The target is a UspA domain-containing protein from Actinomycetota, and the binder is a 64-residue minibinder.

Target sequence: MKTIVLAYDESPEAGRALEKTVELAKVLSATVVVTSVAPVMHFAGRGIGPYDPADPPGRHRELAHDAVAILTEQGIVAKAVTALGEPGHTIVELADQEKAEMIVLGMSHHPHLSRIFGSVSEDVAHHAHCDVLLVH

Starting binder, the first reference: EVFLSKDFKEALKNMTREELLDKLGEMPAKFAKEMKEAKSEEERKDVVEMFTQIYPLIIKYLAQ

Every structure and every outcome described here is computed; no laboratory measurement of affinity supports them, so they should be read as predictions.

The mutant E1S, E43M, D46E is predicted to bind about as well as the reference, which therefore stays unchanged. Glu1, on the binder's first strand, forms a salt bridge with the target's Lys79, and its backbone pairs with Ala80 and Thr82. Ser1 keeps the backbone pairing but loses the salt bridge. On helix 3, Met43 still packs against Arg61 and adds Glu62, while Glu46 gains a salt bridge with Arg61. The new charge pair possibly offsets the lost one.

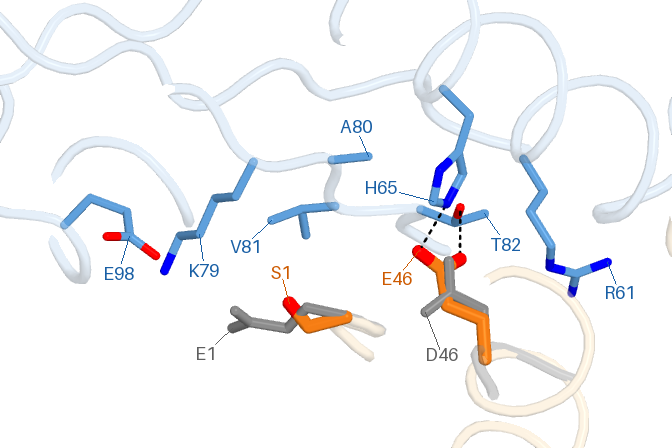
Close-up of E1S and D46E near the target's Lys79, Arg61 and His65, with the old side chains gray, the new ones orange and the target's residues blue. The close-ups each come from a single predicted structure, whose polar contacts are dashed; the discussion ignores those that don't recur across predictions.

Combining D7N, E34Y and V47A is predicted to impair binding severely, and the reference is kept. In the reference, Asp7 at the start of helix 1 hydrogen-bonds to the backbone of the target's Glu86, Glu34 on helix 2 forms a salt bridge with Arg61, and Val47 on helix 3 packs against Arg61. The mutant's modelled placement is too uncertain to compare contacts. Tyr34 cannot supply the negative charge that faces Arg61, which may contribute, but the three changes are not separated.

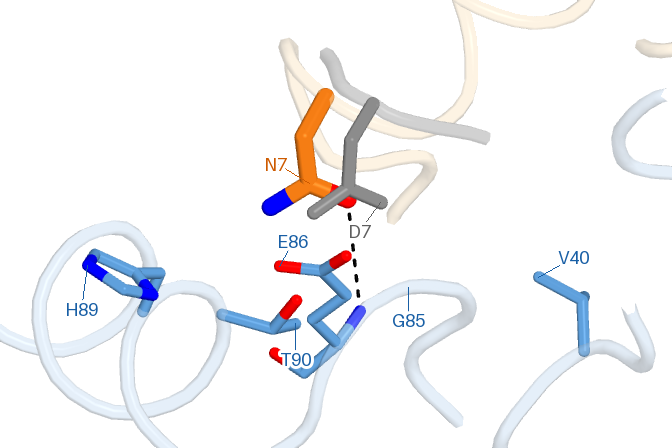
Close-up of D7N, with the target's Gly85, Glu86 and His89 among the residues drawn.

With D7F, E42Y and D46W, predicted affinity is much lower, so none of these changes is carried forward. Phe7 packs against the target's Val40, Gly85 and Glu86 but loses Asp7's hydrogen bond to the Glu86 backbone. On helix 3, Tyr42 touches Arg61 as well as His65, and Trp46 reaches Pro57 and Thr82. Elsewhere, the binder's Glu34 and Lys39 lose their salt bridges with Arg61 and Glu62. Three large aromatic residues probably add contact at the expense of these polar interactions.

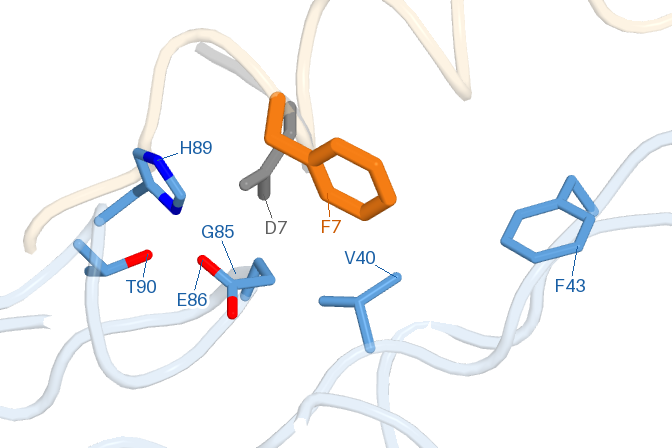
Close-up of D7F beside the target's Val40, Gly85 and Glu86.

The mutant V2L, F8L, M15F is expected to be a far weaker binder, and the reference stands. Phe8, on helix 1, packs against the target's Val40, Pro50 and Leu84; Val2 and Met15 make only marginal contact. No reliable pose is available for the mutant. Leu8 remains hydrophobic but lacks an aromatic ring, so poorer filling of this apolar site is a reasonable inference, though not an isolated effect.

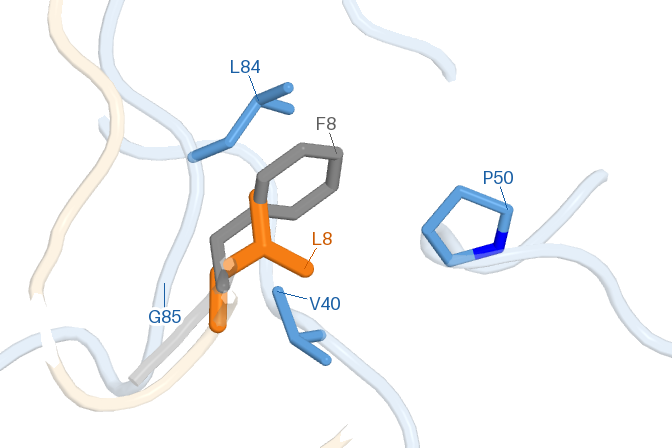
Close-up of F8L, with the target's Val40, Pro50 and Leu84 drawn.

Introducing L4M, F8W and E43R together is predicted to weaken binding greatly; the reference does not change. Leu4 on the first strand packs against the target's Leu84, Phe8 fills the neighboring apolar site, and Glu43 on helix 3 lies against Arg61 and His65. The mutant's pose is again unreliable. Arg43 places a positive charge near the target's Arg61, and the likely repulsion is one possible cause. Trp8 is also larger than Phe8, so the fault cannot be assigned.

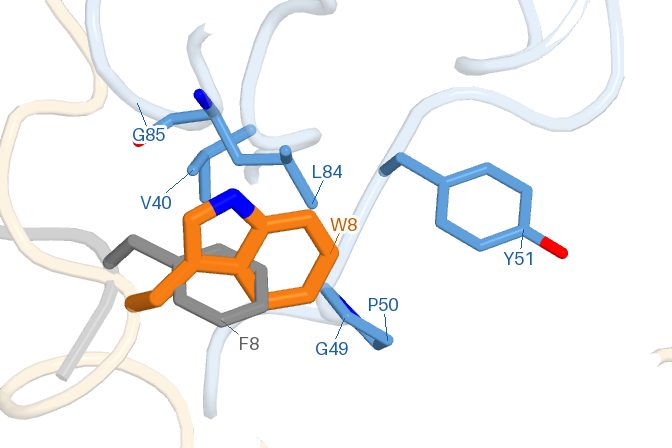
Close-up of F8W, laid onto the earlier design's pose, with the target's Val40, Pro50 and Leu84 among the residues drawn.

The mutant D7E, E43V, M50F is predicted to destabilize the complex, by a plain rather than a large margin, and is set aside. Glu7 keeps the hydrogen bond to the Glu86 backbone and gains one to the target's His89, but its charge lies close to that of Glu86. Val43 retains its packing and adds Glu62. Phe50, on helix 3, keeps Leu84 but loses Pro57. The like charges at position 7 may be unfavorable, although the other changes could matter as much.

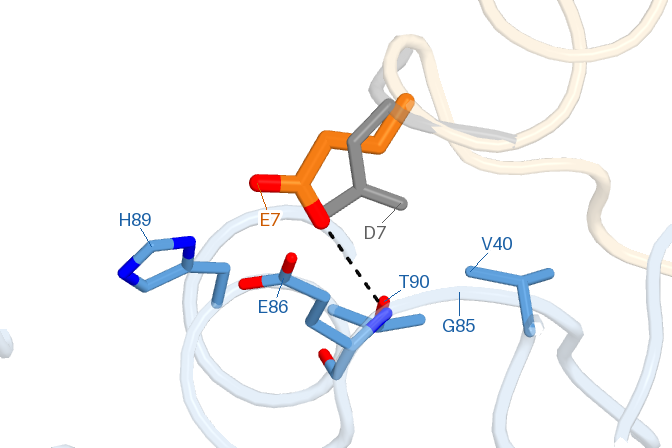
Close-up of D7E near the target's Glu86 and His89.

K30F, E43I and M50L together are predicted to impair binding strongly, leaving the reference in place. On helix 2, Lys30 makes little contact, whereas Phe30 packs against the target's Ile48 and Gly49. Ile43 adds Glu62 to its contacts, and Leu50 keeps both Pro57 and Leu84. Away from these sites, the binder's Ser5 loses its hydrogen bond to Thr90 and Lys39 its salt bridge with Glu62. Those losses may contribute, but the contacts do not fully account for so large a drop.

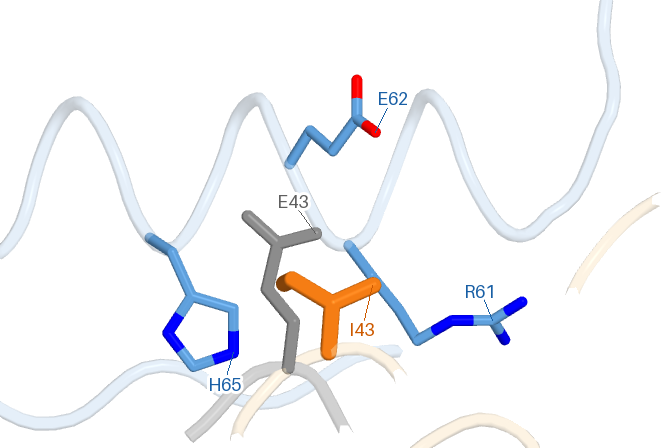
Close-up of E43I beside the target's Arg61, Glu62 and His65.

For the mutant D7Q, E19D, K23W, predicted affinity is essentially unchanged, and the reference is retained. Gln7 preserves the hydrogen bond to the Glu86 backbone without Asp7's charge. Asp19 on helix 2 now touches the target's Phe43. Lys23, on the same helix, has no steady contact, while Trp23 packs against Gly49, Pro50 and Tyr51. This aromatic contact probably helps locally, but the binder's Ser5 loses its hydrogen bond to Thr90, and no net gain is predicted.

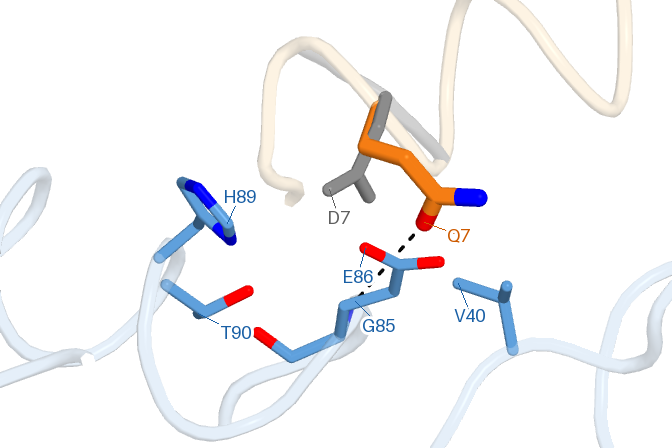
Close-up of D7Q, with the target's Val40, Glu86 and His89 among the residues drawn.

The mutant E1D, L4W, F8Y is predicted to bind much more weakly, so the reference remains as it was. Asp1 keeps the negative charge that Glu1 directs at the target's Lys79, but on a shorter side chain. Trp4 replaces the leucine that packs against Leu84, and Tyr8 adds a hydroxyl group where Phe8 meets Val40, Pro50 and Leu84. The pose is not dependable. Placing a polar group at an apolar contact may be costly, but the changes arrive together.

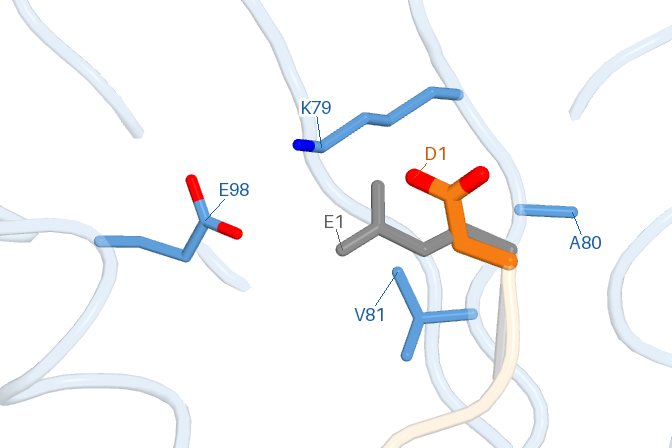
Close-up of E1D near the target's Lys79, Ala80, Val81 and Glu98.

E1S, A11Y and D46E in one mutant are predicted to weaken binding plainly, and the reference is kept. Ser1 again loses the salt bridge with the target's Lys79, and Glu46 keeps its hydrogen bond to His65 while adding one to Thr82. On helix 1, Ala11 scarcely meets the target, but Tyr11 packs against Val40 and Pro50 and hydrogen-bonds to the backbone of Met41. Nearby, the binder's Asp7 exchanges its hydrogen bond to the Glu86 backbone for one to His89. That shift may offset Tyr11's gains, though the contacts do not settle the matter.

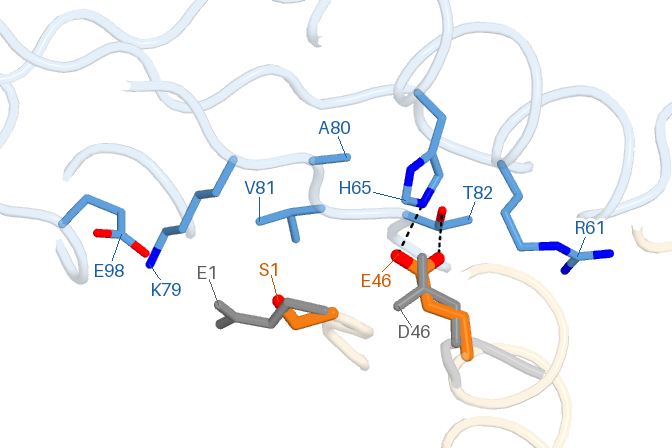
Close-up of E1S and D46E, with the target's Lys79, Arg61 and His65 among the residues drawn.

Together, F3V, F8Y and K39I are predicted to destabilize the complex severely; the reference is unaltered. Phe3, on the first strand, packs against the target's Ala83, Thr90, Glu93, Leu94 and Gln97 while its backbone pairs with Thr82 and Leu84. Lys39, in a loop, forms a salt bridge with Glu62. The mutant has no trustworthy pose, but Val3 offers much less surface than phenylalanine and Ile39 cannot pair with Glu62. Either loss could contribute.

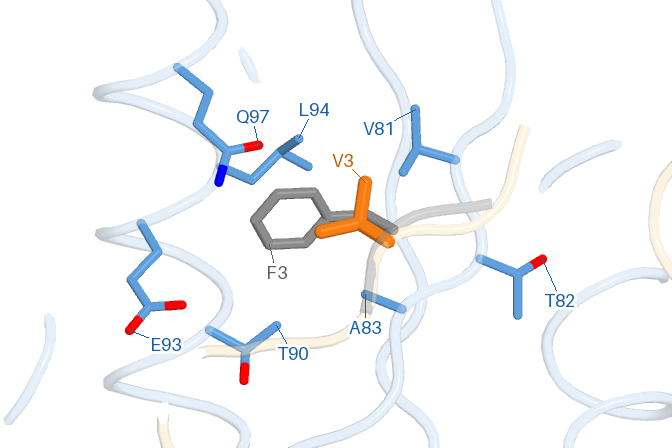
Close-up of F3V beside the target's Thr90, Glu93, Leu94 and Gln97.

The mutant D7S, A11Y, K23V is predicted to improve binding, and all three changes pass into the new reference. Ser7 still hydrogen-bonds to the Glu86 backbone, now without a negative charge beside that residue. Tyr11 packs against the target's Val40, Met41 and Pro50, and Val23 against Ile48, Gly49 and Pro50. The binder's Lys30 and Ile54 also gain contacts with Tyr51 and Pro50. Greater apolar contact with this loop is a likely reason, but the three contributions remain unseparated.

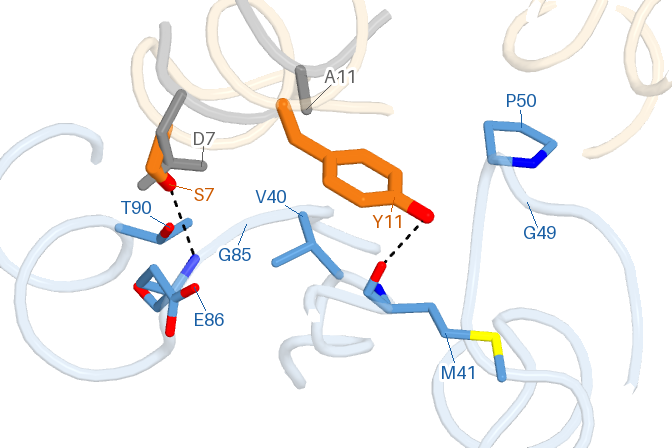
Close-up of D7S and A11Y, with the target's Val40, Met41, Pro50 and Glu86 among the residues drawn.

Against this new reference, E1P, F3R and S5P are expected to give a far weaker binder, and they are rejected. All three lie on or just after the first strand, where the binder's backbone pairs with the target's Ala80, Thr82 and Leu84. Ser5 also hydrogen-bonds to Thr90 through its side chain. No reliable pose emerges. Proline lacks the backbone hydrogen needed for regular strand pairing, which offers a sound explanation, while Arg3 also replaces a hydrophobic ring with a charge.

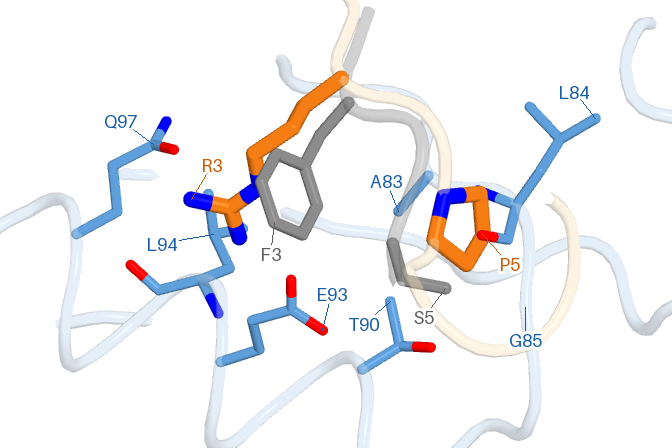
Close-up of F3R and S5P, laid onto the earlier design's pose, with the target's Leu84, Thr90 and Leu94 among the residues drawn.

Predicted affinity is much lower for F8D, D22A, E34Q, and the reference holds. Phe8 sits among the target's Val40, Pro50 and Leu84; Asp22, on helix 2, makes only slight contact with Ile48; Glu34 forms a salt bridge with Arg61 and a hydrogen bond to Tyr51. The pose cannot be relied upon. Asp8 would put a charge in an apolar site, and Gln34 would remove one facing Arg61. Both are plausible causes, and neither is isolated.

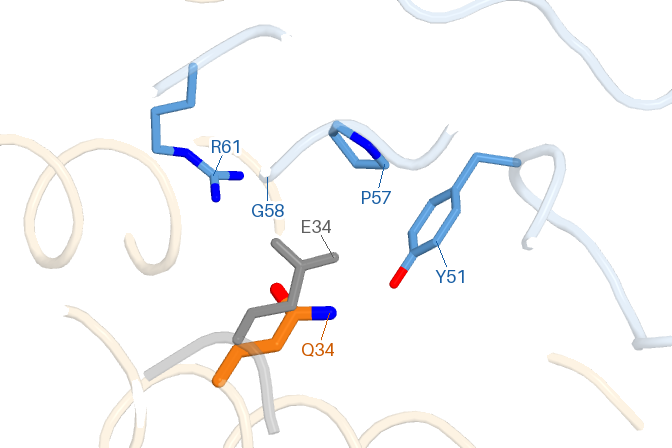
Close-up of E34Q, laid onto the earlier design's pose, with the target's Tyr51, Pro57, Gly58 and Arg61 drawn.

The mutant S5A, E34I, F51Y is predicted to impair binding severely, and its changes are discarded. Ala5 keeps the backbone pairing with the target's Leu84 but loses the side-chain hydrogen bonds to Leu84 and Thr90. Ile34 packs against Asp55 and Arg61 without the former salt bridge. On helix 3, Tyr51 of the binder gains a hydrogen bond to the backbone of Ala54. The lost polar interactions probably outweigh that gain, and the binder's Phe8 and Leu12 also lose contact with Pro50.

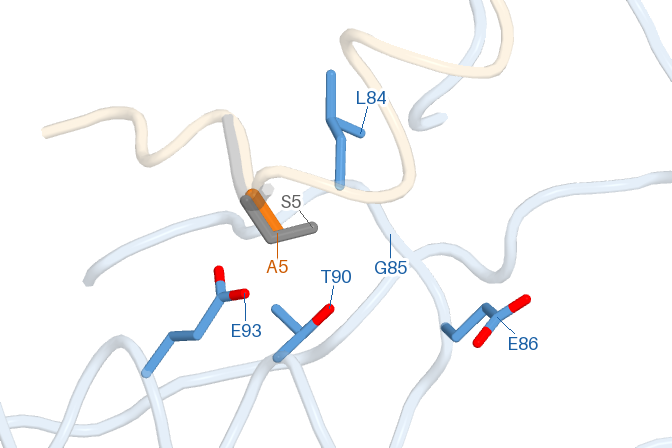
Close-up of S5A near the target's Leu84, Thr90 and Glu93.

With F3V, L4V and I54V, the complex is predicted to be greatly destabilized, so the reference persists. Val3 keeps the backbone pairing with the target's Thr82 and Leu84 but gives up Phe3's packing against Ala83, Thr90, Glu93, Leu94 and Gln97. Val4 barely reaches Leu84, and Val54, on helix 3, loses Pro50. All three side chains become smaller, and the reduced hydrophobic contact is the likely reason.

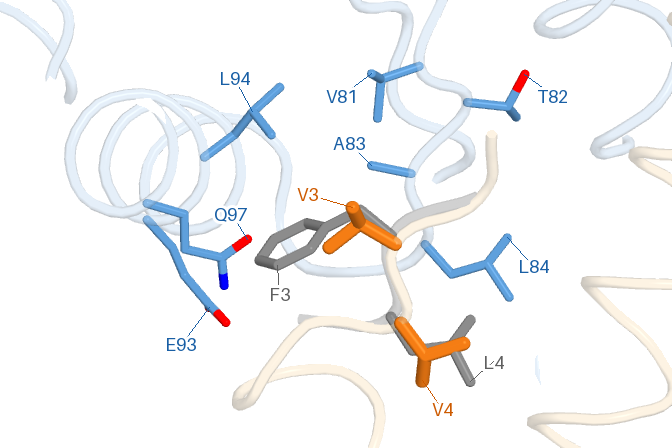
Close-up of F3V and L4V, with the target's Leu84, Glu93, Leu94 and Gln97 among the residues drawn.

K6R, K30H and D46E together are predicted to strengthen binding, and all three enter the reference. Arg6, on helix 1, retains its contacts with the target's Glu93 and adds a salt bridge. His30 hydrogen-bonds to the backbone of Ile48 and packs against Gly49, Pro50 and Tyr51, where Lys30 touched only Tyr51. Glu46 gains a salt bridge with Arg61 and keeps its hydrogen bond to His65. Better charge pairing probably contributes, along with His30's broader contact, though the shares are unknown.

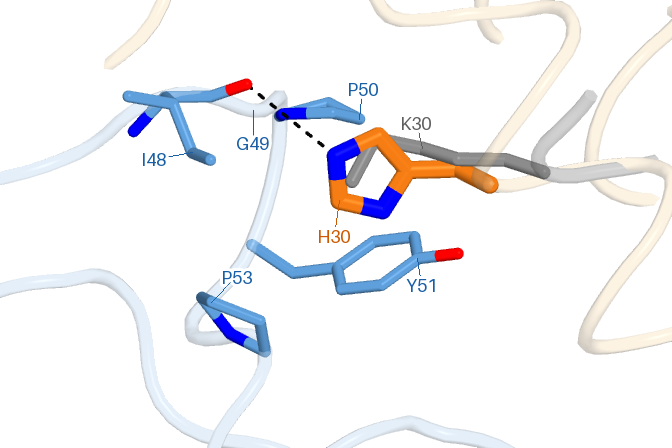
Close-up of K30H near the target's Ile48, Gly49, Pro50 and Tyr51.

This last mutant is the overall best design, with a predicted affinity far higher than that of the starting binder. It carries K6R, D7S, A11Y, K23V, K30H and D46E.

Final binder: EVFLSRSFKEYLKNMTREELLDVLGEMPAHFAKEMKEAKSEEERKEVVEMFTQIYPLIIKYLAQ

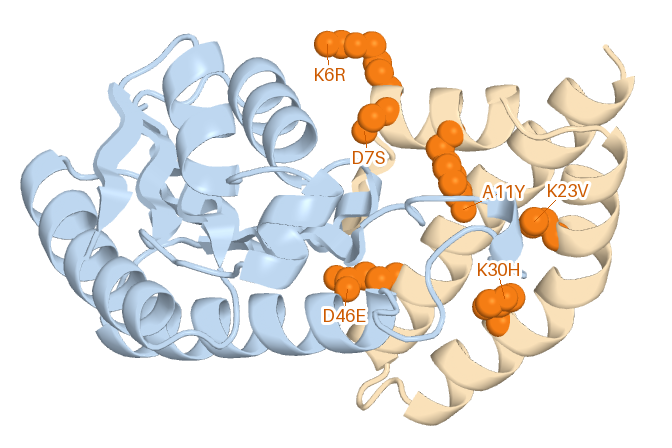
The whole final complex, with the target pale blue, the binder pale orange and the side chains that differ from the start shown as orange spheres.

Taken together, the predictions favor a binder that pairs its first strand with the target's Ala80, Thr82 and Leu84 and keeps proline out of that strand. Phenylalanine is favored at position 3, against Thr90, Glu93 and Leu94, and at position 8, against Val40, Pro50 and Leu84. Every replacement tried at either position accompanies a large predicted loss, though never alone. Leu4 and Ser5 follow the same pattern, with the same doubt.

Around the target's Arg61, negative side chains are favored. Every replacement of Glu34 coincides with a large loss, while Glu46 appears in mutants that fare better, worse and about the same, so its benefit depends on its company or is small. Arg6 suits Glu93, and Lys39 suits Glu62. The salt bridge from Glu1 to Lys79 seems less critical, since one mutant without it holds its predicted affinity.

Position 7 favors a small polar residue that reaches the Glu86 backbone; phenylalanine and a longer acid both accompany losses there. The loop from Ile48 to Tyr51 accepts apolar or aromatic contact from positions 11, 23 and 30, but more contact is no guarantee: Phe30 appears in a much weaker mutant, and Tyr11 in both a weaker and a stronger one. What the predictions disfavor most consistently is trading the Phe3 and Phe8 contacts, or the charges facing Arg61, for extra bulk elsewhere.